The target is a permuted papain-like amidase of the YaeF/YiiX (C92) family from Liquorilactobacillus satsumensis.

Target sequence: MLKTGDLVFVTATADELAKTIGASTQLNKGKNNLPSYSHVGLIEVTDHGEKFVLHATSKGGCIRETLSGFKKRVAEHCDFYRLSPRYHFDPSTVLRAAYSLLGSPYNFSFAPTAPGFYCADFIYTIFPTGIFSLIPMTFGPNHTVLPFWHDYYQKLAVKIPVAEPGINPNEMLHQVEMFTVFE

Starting nanobody, numbered sequentially along the chain: QVQLQESGGGLVQAGGSLRLSCAASGRTFKLRLMGWFRQAPGKEREFVATIDLLHGTTYYTDSVKGRFTISRDNAKNTVYLQMNSLKPDDTAVYYCAALPVHYVENPDNLDNWYWGQGTQVTVSS

Modelled complex:
Amino acid sequence: MLKTGDLVFVTATADELAKTIGASTQLNKGKNNLPSYSHVGLIEVTDHGEKFVLHATSKGGCIRETLSGFKKRVAEHCDFYRLSPRYHFDPSTVLRAAYSLLGSPYNFSFAPTAPGFYCADFIYTIFPTGIFSLIPMTFGPNHTVLPFWHDYYQKLAVKIPVAEPGINPNEMLHQVEMFTVFE
Amino acid sequence: QVQLQESGGGLVQAGGSLRLSCAASGRTFKLRLMGWFRQAPGKEREFVATIDLLHGTTYYTDSVKGRFTISRDNAKNTVYLQMNSLKPDDTAVYYCAALPVHYVENPDNLDNWYWGQGTQVTVSS
């Protein structure tokens, strides 16, 4: 049963950006231990049992949408996780922080100094310090940059932020012990 | 990219009070911590107080706990330091400081902070 503070992860799918994010950040390199993810959001469950996702999206920035609408849009390609009880945080405080960021723009460059948030950056920001940690960003295996990212950043007319501090959904699951949760 | 402007310093007698203000302008949306450090003549700049702009949590150095209170204006990028029961040892230049979210894990690295120009606080005996 989902609770406020649970996280939803979207698997890397046929969409070229999502596939490239998953390939650029995949920790197990196609091994069988973990799916590759391209997106993450915060679960809210209201006192009346209504379910929402709060997350940074490329189309709408930081938004709140119904879980049912979210699941349709990702074609059910998502998994739910709960942080281990060893990690201490107040779900109400995390949710309030998420609400305060709604309406913020999406950070298309992923650069730490750019306005807005990307999906993992939003989650990192709303959780208390010490749970998640930023790492040098990668844009391909073995410190390479996949061709997709060269084209992507050329179109943005900004430098690729290689090794700048960041985080991604796959790294979040690597850093923090989480358990699968069913709706 | 971030400008910090302090105000409220001055001369006060021991046991008195002052209220410092710091307004942040520019690219402030990524700021996570704001607060004050101070520097007495011949000493290194030392931490006084900070507030987490997202969660509201406050932090104080031991020597000011119970006497100083940091707060913020939710509608503006402004933080305040209410300094009560001032002692001559509190005499220093007080610097407003702000830390972006991407440096919050290493707050001891003072090169990562934005700094104001400072305001003099003098407590006479």
């Amino acid at each position: 049963m989902l609770k406020t503070g649970d996280l939803v992860f979207v698997t890397a799918t046929a969409d070229e950006l999502a596939k490239t994010i998953g390939a650029s950040t995949q920790l197990n390199k196609g091994k069988n231990n973990l799916p590759s993810y391209s997106h993450v959001g915060l679960i809210e469950v209201t006192d009346h049992g209504e379910k929402f996702v709060l997350h940074a999206t490329s189309k709408g920035g930081c938004i709140r949408e119904t879980l049912s609408g979210f699941k349709k849009r990702v074609a059910e390609h998502c998994d739910f996780y709960r942080l281990s009880p060893r990690y201490h945080f107040d779900p109400s405080t995390v949710l309030r922080a998420a609400y305060s960021l709604l309406g913020s723009p999406y950070n298309f460059s992923f650069a730490p100094t750019a306005p807005g948030f990307y999906c993992a950056d939003f989650i990192y920001t709303i959780f208390p310090t010490g749970i998640f940690s930023l790492i040098p960003m990668t844009f391909g295996p073995n410190h390479t940059v996949l061709p997709f990212w060269h084209d992507y950043y050329q179109k943005l007319a900004v430098k690729i932020p290689v090794a700048e501090p960041g985080i991604n959904p796959n790294e979040m699951l690597h850093q923090v012990e989480m358990f699968t949760v069913f709706e | 990219q971030v400008q910090l402007q302090e105000s409220g310093g001055g001369l006060v007698q021991a046991g008195g009070s002052l209220r410092l203000s710091c307004a942040a302008s520019g690219r402030t949306f990524k700021l996570r911590l704001m607060g004050w450090f101070r520097q007495a003549p011949g000493k290194e700049r030392e931490f006084v107080a900070t507030i987490d702009l997202l969660h509201g949590t406050t932090y104080y150095t031991d020597s000011v706990k119970g006497r100083f209170t940091i707060s913020r204006d939710n509608a503006k990028n402004t933080v305040y330091l209410q300094m009560n029961s001032l002692k001559p040892d509190d005499t220093a230049v007080y610097y407003c400081a702000a830390l972006p979210v991407h440096y919050v894990e290493n707050p001891d690295n003072l090169d990562n902070w934005y700094w104001g120009q400072g305001t003099q606080v003098t407590v006479s005996s």

Every structure and binding outcome here is predicted by computation, not measured.

The first step mutates Phe29 to Met in the nanobody's CDR1, where the ring rests on target Ala114 and Pro115. The variant scores level with the starting design, which remains the reference, the best design so far. Met29 lies against target Ser104, Pro105 and Phe117 instead, and binder Lys30, Val101 and His102 gain contacts. One set of interactions seems to have been traded for another of similar worth.

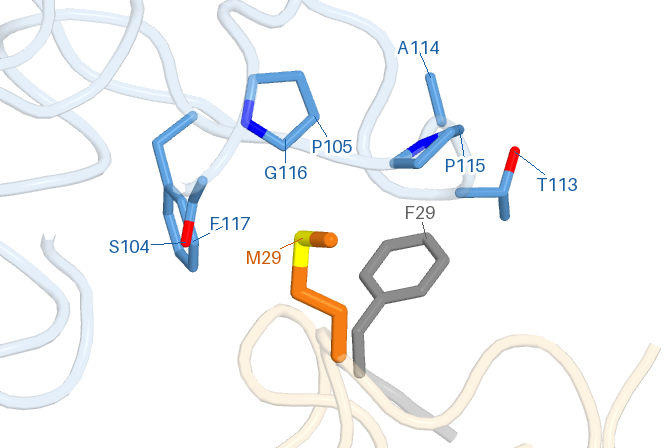
Phe29 to Met, with the old side chain gray, the new one orange, and target residues including Pro105, Pro115 and Phe117 blue. These views use one predicted model apiece and draw its polar contacts as dashes; the text counts only contacts that most of the models share.

Next comes Asp108 to Gly, at a CDR3 position with no lasting target contact. This scores below the reference. Glycine makes no steady contact either, so the interface offers no explanation, though added loop flexibility is one possibility.

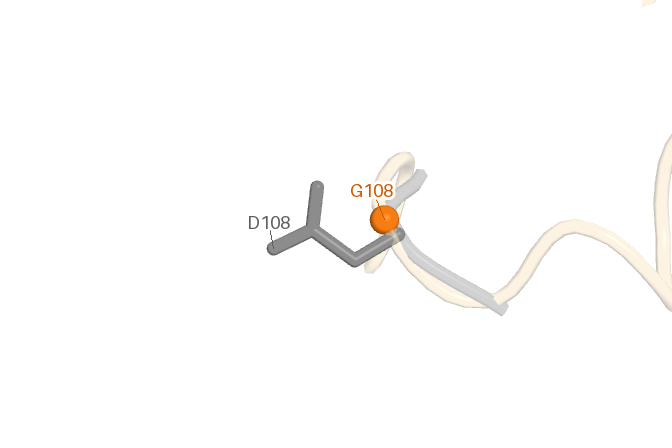
Asp108 to Gly, with no target residue near enough to draw.

Glu105 to Gln alters a CDR3 residue that packs against target Tyr124 and Ser133 and hydrogen-bonds to Tyr124 and the Leu134 backbone. The mutation is predicted to destabilize the complex. No reliable binding pose emerges. Glutamine is similar in size but neutral, suggesting that those bonds need the stronger acceptors of a carboxylate.

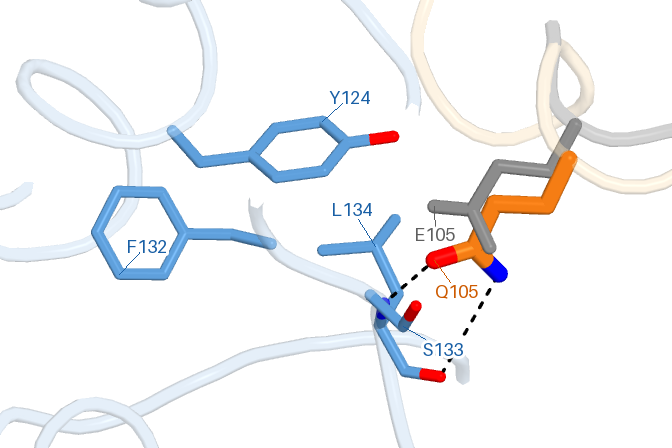
Glu105 to Gln beside target Tyr124, Ser133 and Leu134.

Also in CDR3, Val101 to Met replaces a side chain that only grazes target Tyr124 and Thr125. It scores above the reference and is carried forward. Met101 packs against target Phe117 and Thr125, while binder Lys30 gains hydrogen bonds to the target backbone at Pro112 and Ala114. The longer side chain probably fills space that valine could not reach.

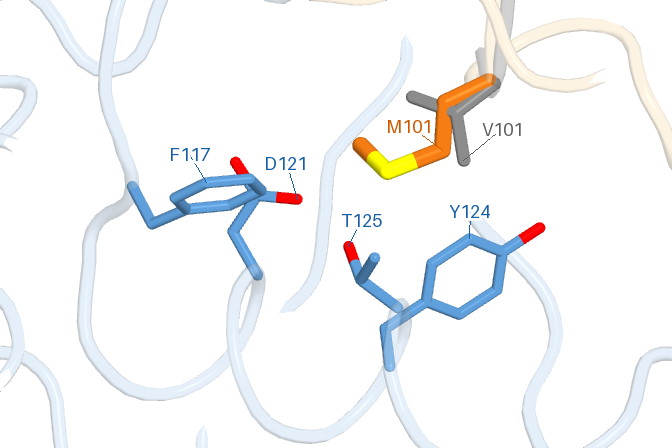
Val101 to Met near target Phe117, Tyr124 and Thr125.

In CDR2, His55 to Phe changes a residue that hydrogen-bonds to the backbone of target Ile126. Predicted to stabilize the complex, the mutation joins Met101 in the reference. Phenylalanine cannot make that bond, but it settles against target Thr93, Ala97 and Ile126. On this largely nonpolar helical surface, the extra packing apparently outweighs the loss.

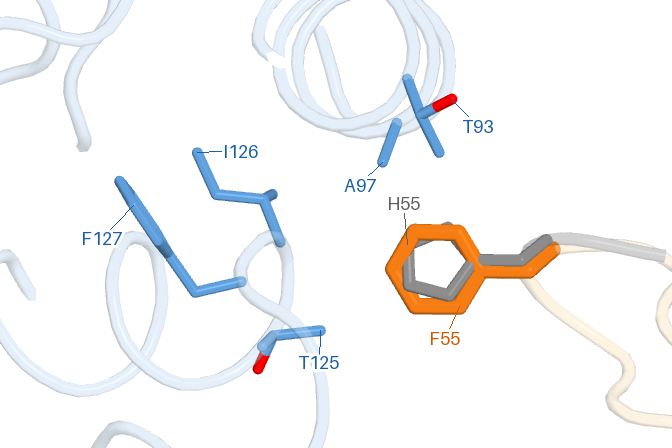
His55 to Phe with target Thr93, Ala97 and Ile126.

The next step pairs Arg32 to His with Phe55 to Tyr. In the reference, Arg32 of CDR1 just brushes target Thr125 and Thr129, while Phe55 lies on target Thr93, Ala97 and Ile126. The pair scores far below the reference. The nanobody cannot be placed with confidence, and this step alone cannot show which mutation is responsible.

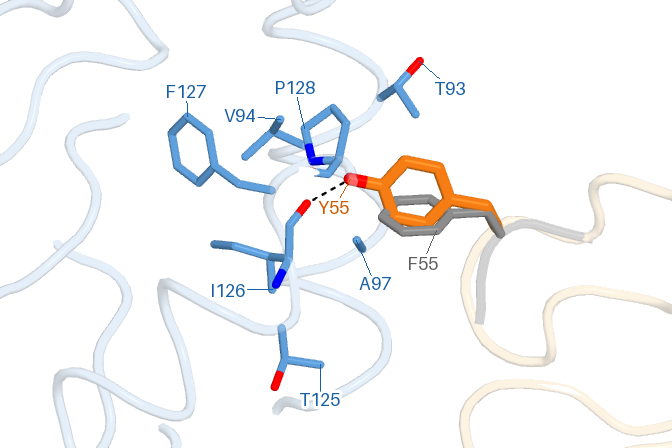
Phe55 to Tyr, one of the paired mutations, near target Thr93, Ala97 and Ile126.

Leu54 to Phe enlarges a CDR2 side chain nestled among target Ala97, Leu101 and Thr125. A large destabilization is predicted. The ring touches the same residues, but binder Glu105 loses its packing against target Tyr124. A bulky, rigid ring may fit here only by shifting the rest of the interface.

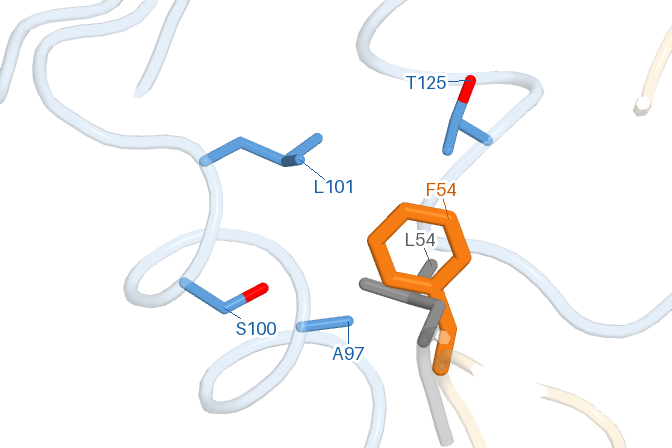
Leu54 to Phe among target Ala97, Leu101 and Thr125.

In CDR1, Lys30 to Ile replaces a residue that lies along target Phe117 and hydrogen-bonds to the target backbone at Pro112, Ala114 and Gly116. The variant falls far below the reference. Ile30 only skims target Thr113 and Ala114, and binder Phe29 and Met101 lose some packing, although binder Arg27 and His102 gain backbone bonds. This target loop likely favors lysine because its long chain delivers a charged donor to the backbone carbonyls, which isoleucine cannot do.

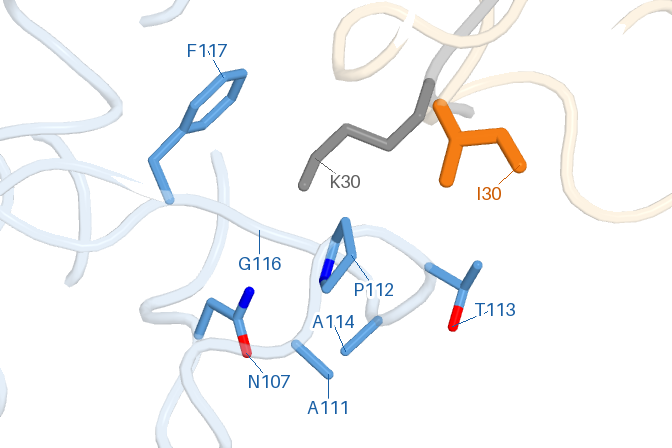
Lys30 to Ile beside target Pro112, Ala114, Gly116 and Phe117.

Phe55 to Tyr is now combined with His102 to Met. Phe55 contacts target Thr93, Ala97 and Ile126, and His102 in CDR3 rests on target Pro112 and Pro165. Together they score above the reference, and both are kept. Tyr55 retains the ring's contacts, reaches target Pro128 and hydrogen-bonds to the Ile126 backbone, while Met102 covers the same prolines. Binder Arg32 now bonds to the backbone of target Thr125, and binder Met101 meets target Tyr124. Tyrosine's blend of packing and hydrogen bonding may help, but the credit cannot be divided. Its acceptance here does point toward His32 as the problem in the earlier pair.

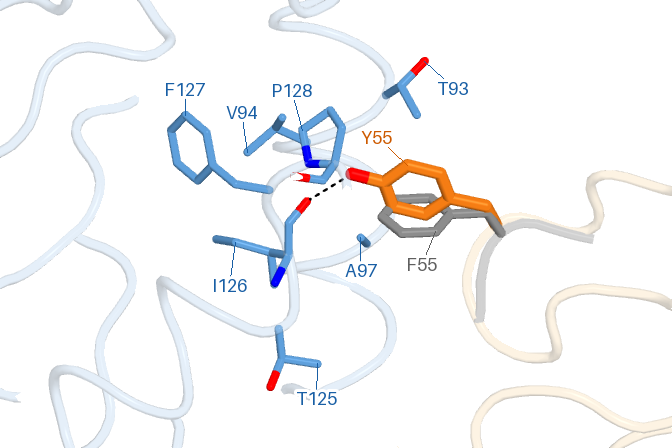
Phe55 to Tyr with target Thr93, Ala97, Ile126 and Pro128.

Leu54 to Ile moves the branch point of the side chain touching target Ala97, Leu101 and Thr125. Predicted stability is essentially unchanged, so leucine stays. Ile54 keeps Ala97 and Thr125 but loses Leu101, and binder Lys30 gives up its bond to target Ala114. Set beside the phenylalanine result, this suggests that size matters more here than exact branching.

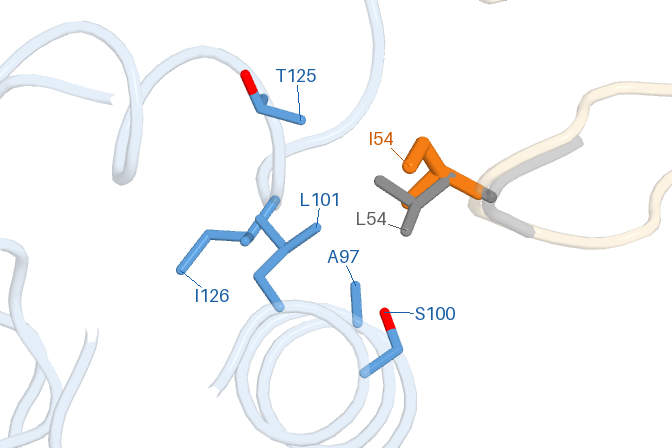
Leu54 to Ile near target Ala97, Leu101 and Thr125.

Met101 to Leu changes a residue that now sits against target Tyr124 and Thr125. The two designs score about alike, and the reference keeps methionine. Leucine makes the same contacts, so the position seems to need a hydrophobic side chain longer than valine, with no special role for sulfur.

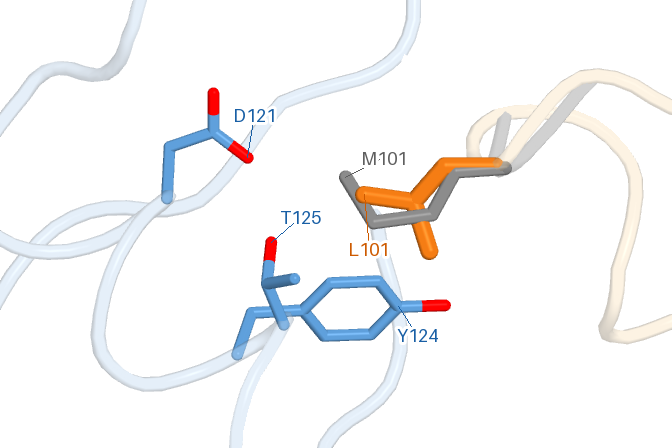
Met101 to Leu beside target Asp121, Tyr124 and Thr125.

Tyr55 to His restores the starting residue where tyrosine touches target Thr93, Ala97, Ile126 and Pro128 and bonds to the Ile126 backbone. The reversal is predicted to destabilize the complex. Histidine keeps the hydrogen bond but packs only against Thr93. As both phenylalanine and tyrosine outscore it, broad ring contact is probably what this site rewards.

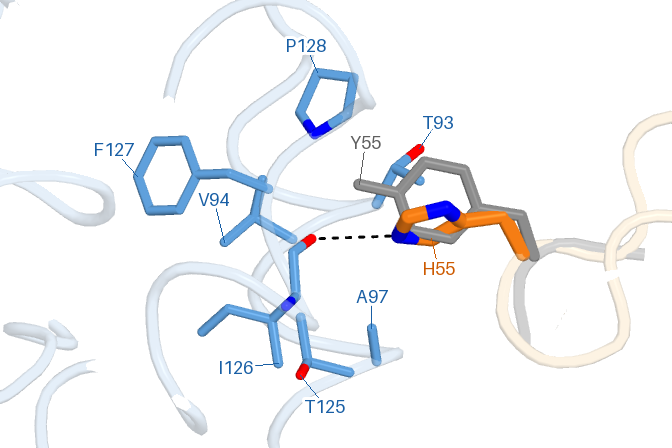
Tyr55 to His with target Thr93, Ala97, Ile126 and Pro128.

Arg32 to Gly and Tyr55 to Phe are made together. Arg32 hydrogen-bonds to the backbone of target Thr125, and Tyr55, besides its packing, bonds to that of neighboring Ile126. This variant scores far below the reference. It has no dependable pose from which to read contacts. Both side chains lose their donors, but phenylalanine served well at 55 earlier, making the missing arginine the likelier cause.

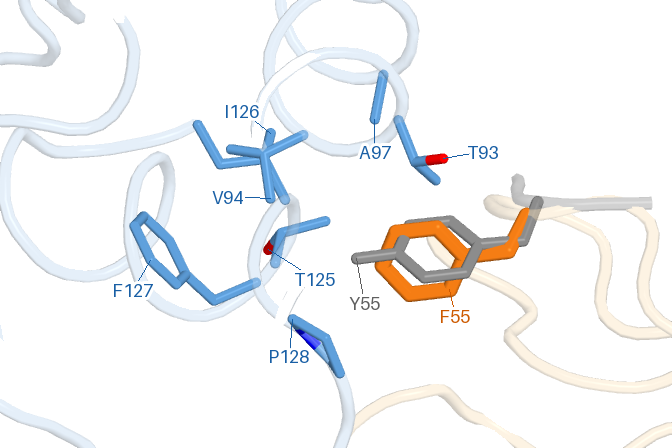
Tyr55 to Phe, laid onto the earlier design's pose, near target Thr93, Ala97 and Ile126.

Another step combines Arg32 to Leu with Glu105 to Lys. Arg32 bonds to the backbone of target Thr125, while Glu105 engages target Tyr124, Ser133 and Leu134. The prediction is a strongly destabilized complex. The binding pose is uncertain. Leucine's side chain cannot donate a hydrogen bond and lysine reverses the charge at 105, so either or both could be to blame.

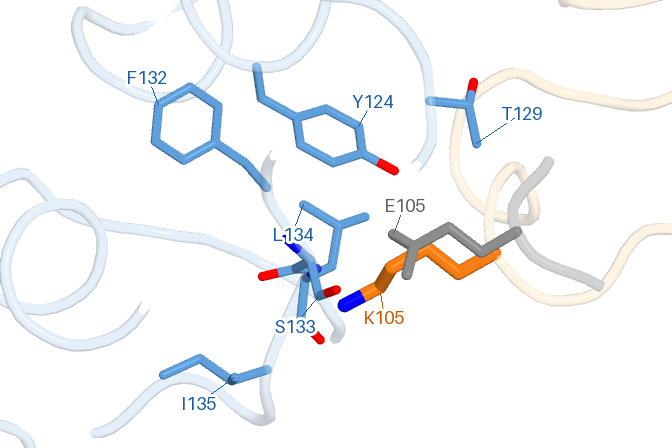
Glu105 to Lys, laid onto the earlier design's pose, beside target Tyr124, Ser133 and Leu134.

Glu105 to Gln is then applied to the current reference, where glutamate still bonds to target Tyr124 and the Leu134 backbone and touches Ser133. Once again it scores below the reference. This time a pose is available, with Gln105 making only glancing contact with target Tyr124, Thr129, Ser133 and Leu134. The loss of the hydrogen bonds supports the idea that the carboxylate holds this residue in place.

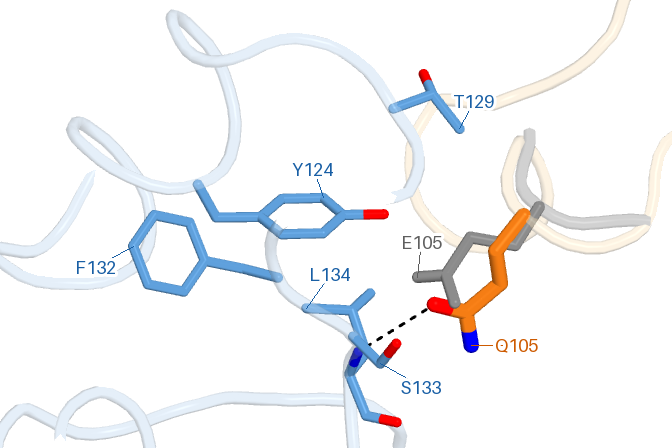
Glu105 to Gln near target Tyr124, Thr129, Ser133 and Leu134.

Phe29 to Tyr adds a hydroxyl to the ring lying on target Thr113, Ala114 and Pro115. The predicted effect is neutral, and phenylalanine is retained. Tyr29 stays on Ala114 and Pro115 without forming a hydrogen bond, so the hydroxyl appears to add nothing.

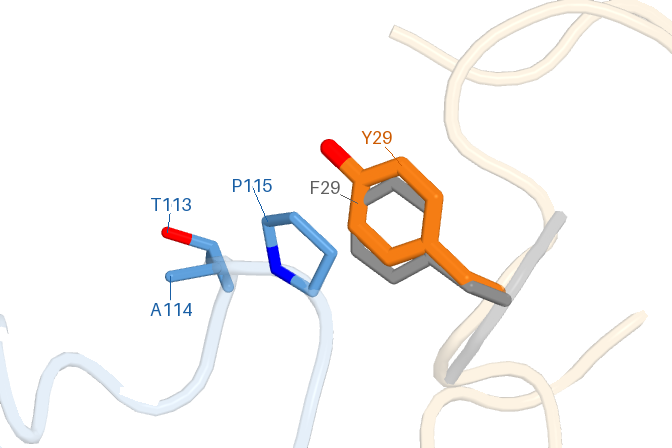
Phe29 to Tyr with target Thr113, Ala114 and Pro115.

Phe29 to His is paired with Arg32 to Lys. Phe29 covers target Thr113, Ala114 and Pro115, and Arg32 bonds to the backbone of target Thr125. The combination scores below the reference. His29 packs against Ala114 and Pro115 and gains backbone bonds to Thr113 and Ala114. However, Lys32 scarcely reaches target Thr125 and Thr129, and binder Lys30 loses its bond to target Ala114. Since position 29 has been tolerant, losing arginine is a plausible cause, though His29 might also compete with Lys30.

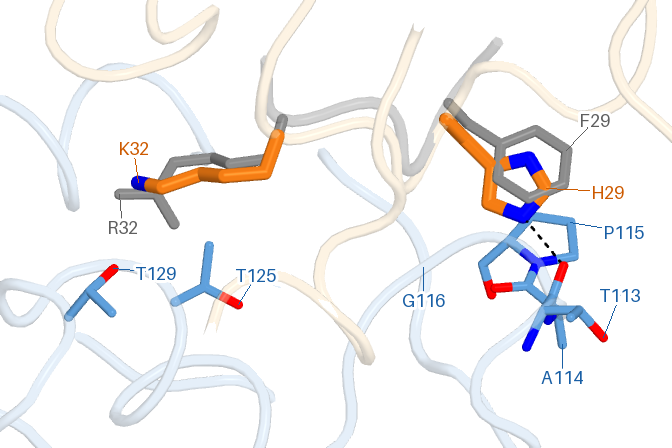
Phe29 to His and Arg32 to Lys, with target Thr113, Ala114, Pro115, Thr125 and Thr129.

The best design overall carries His55 to Tyr, Val101 to Met and His102 to Met. It scores far above the starting nanobody, and its interface is predicted with confidence.

Final sequence: QVQLQESGGGLVQAGGSLRLSCAASGRTFKLRLMGWFRQAPGKEREFVATIDLLYGTTYYTDSVKGRFTISRDNAKNTVYLQMNSLKPDDTAVYYCAALPMMYVENPDNLDNWYWGQGTQVTVSS

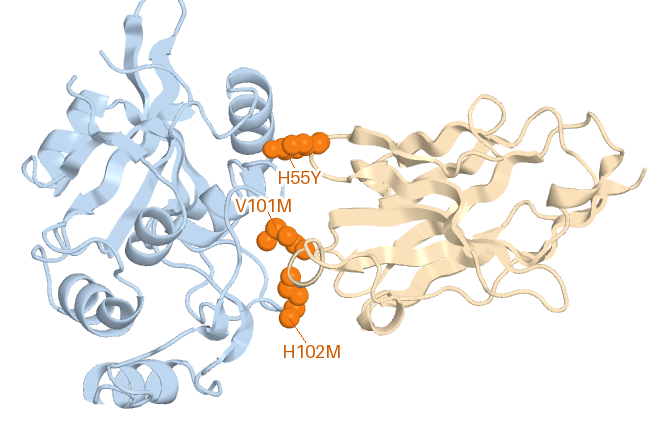
The whole final complex, with the target pale blue, the binder pale orange and the side chains that differ from the start as orange spheres.

Against this target, the predictions favor well-fitted hydrophobic packing combined with hydrogen bonds to exposed backbone. On the binder, that means a large aromatic ring at 55, a leucine-sized aliphatic side chain at 54, and methionine or leucine at 101, all facing the target's helices around Ala97 and Thr125. Methionine at 102 is compatible with target Pro112 and Pro165, although its own contribution was never isolated. Position 29 accepts phenylalanine, tyrosine or methionine.

The favored polar anchors are binder Lys30 for the target loop around Ala114 and Gly116 and a salt bridge to target Asp121, binder Glu105 for target Tyr124 and Leu134, and probably binder Arg32 for target Thr125. Every variant lacking that arginine scores below its reference, but each also carries a second mutation. The predictions argue against an aromatic ring at 54, histidine at 55, a short hydrophobic residue at 30, removal of the negative charge at 105, and glycine at 108, even though that position makes no steady contact with the target.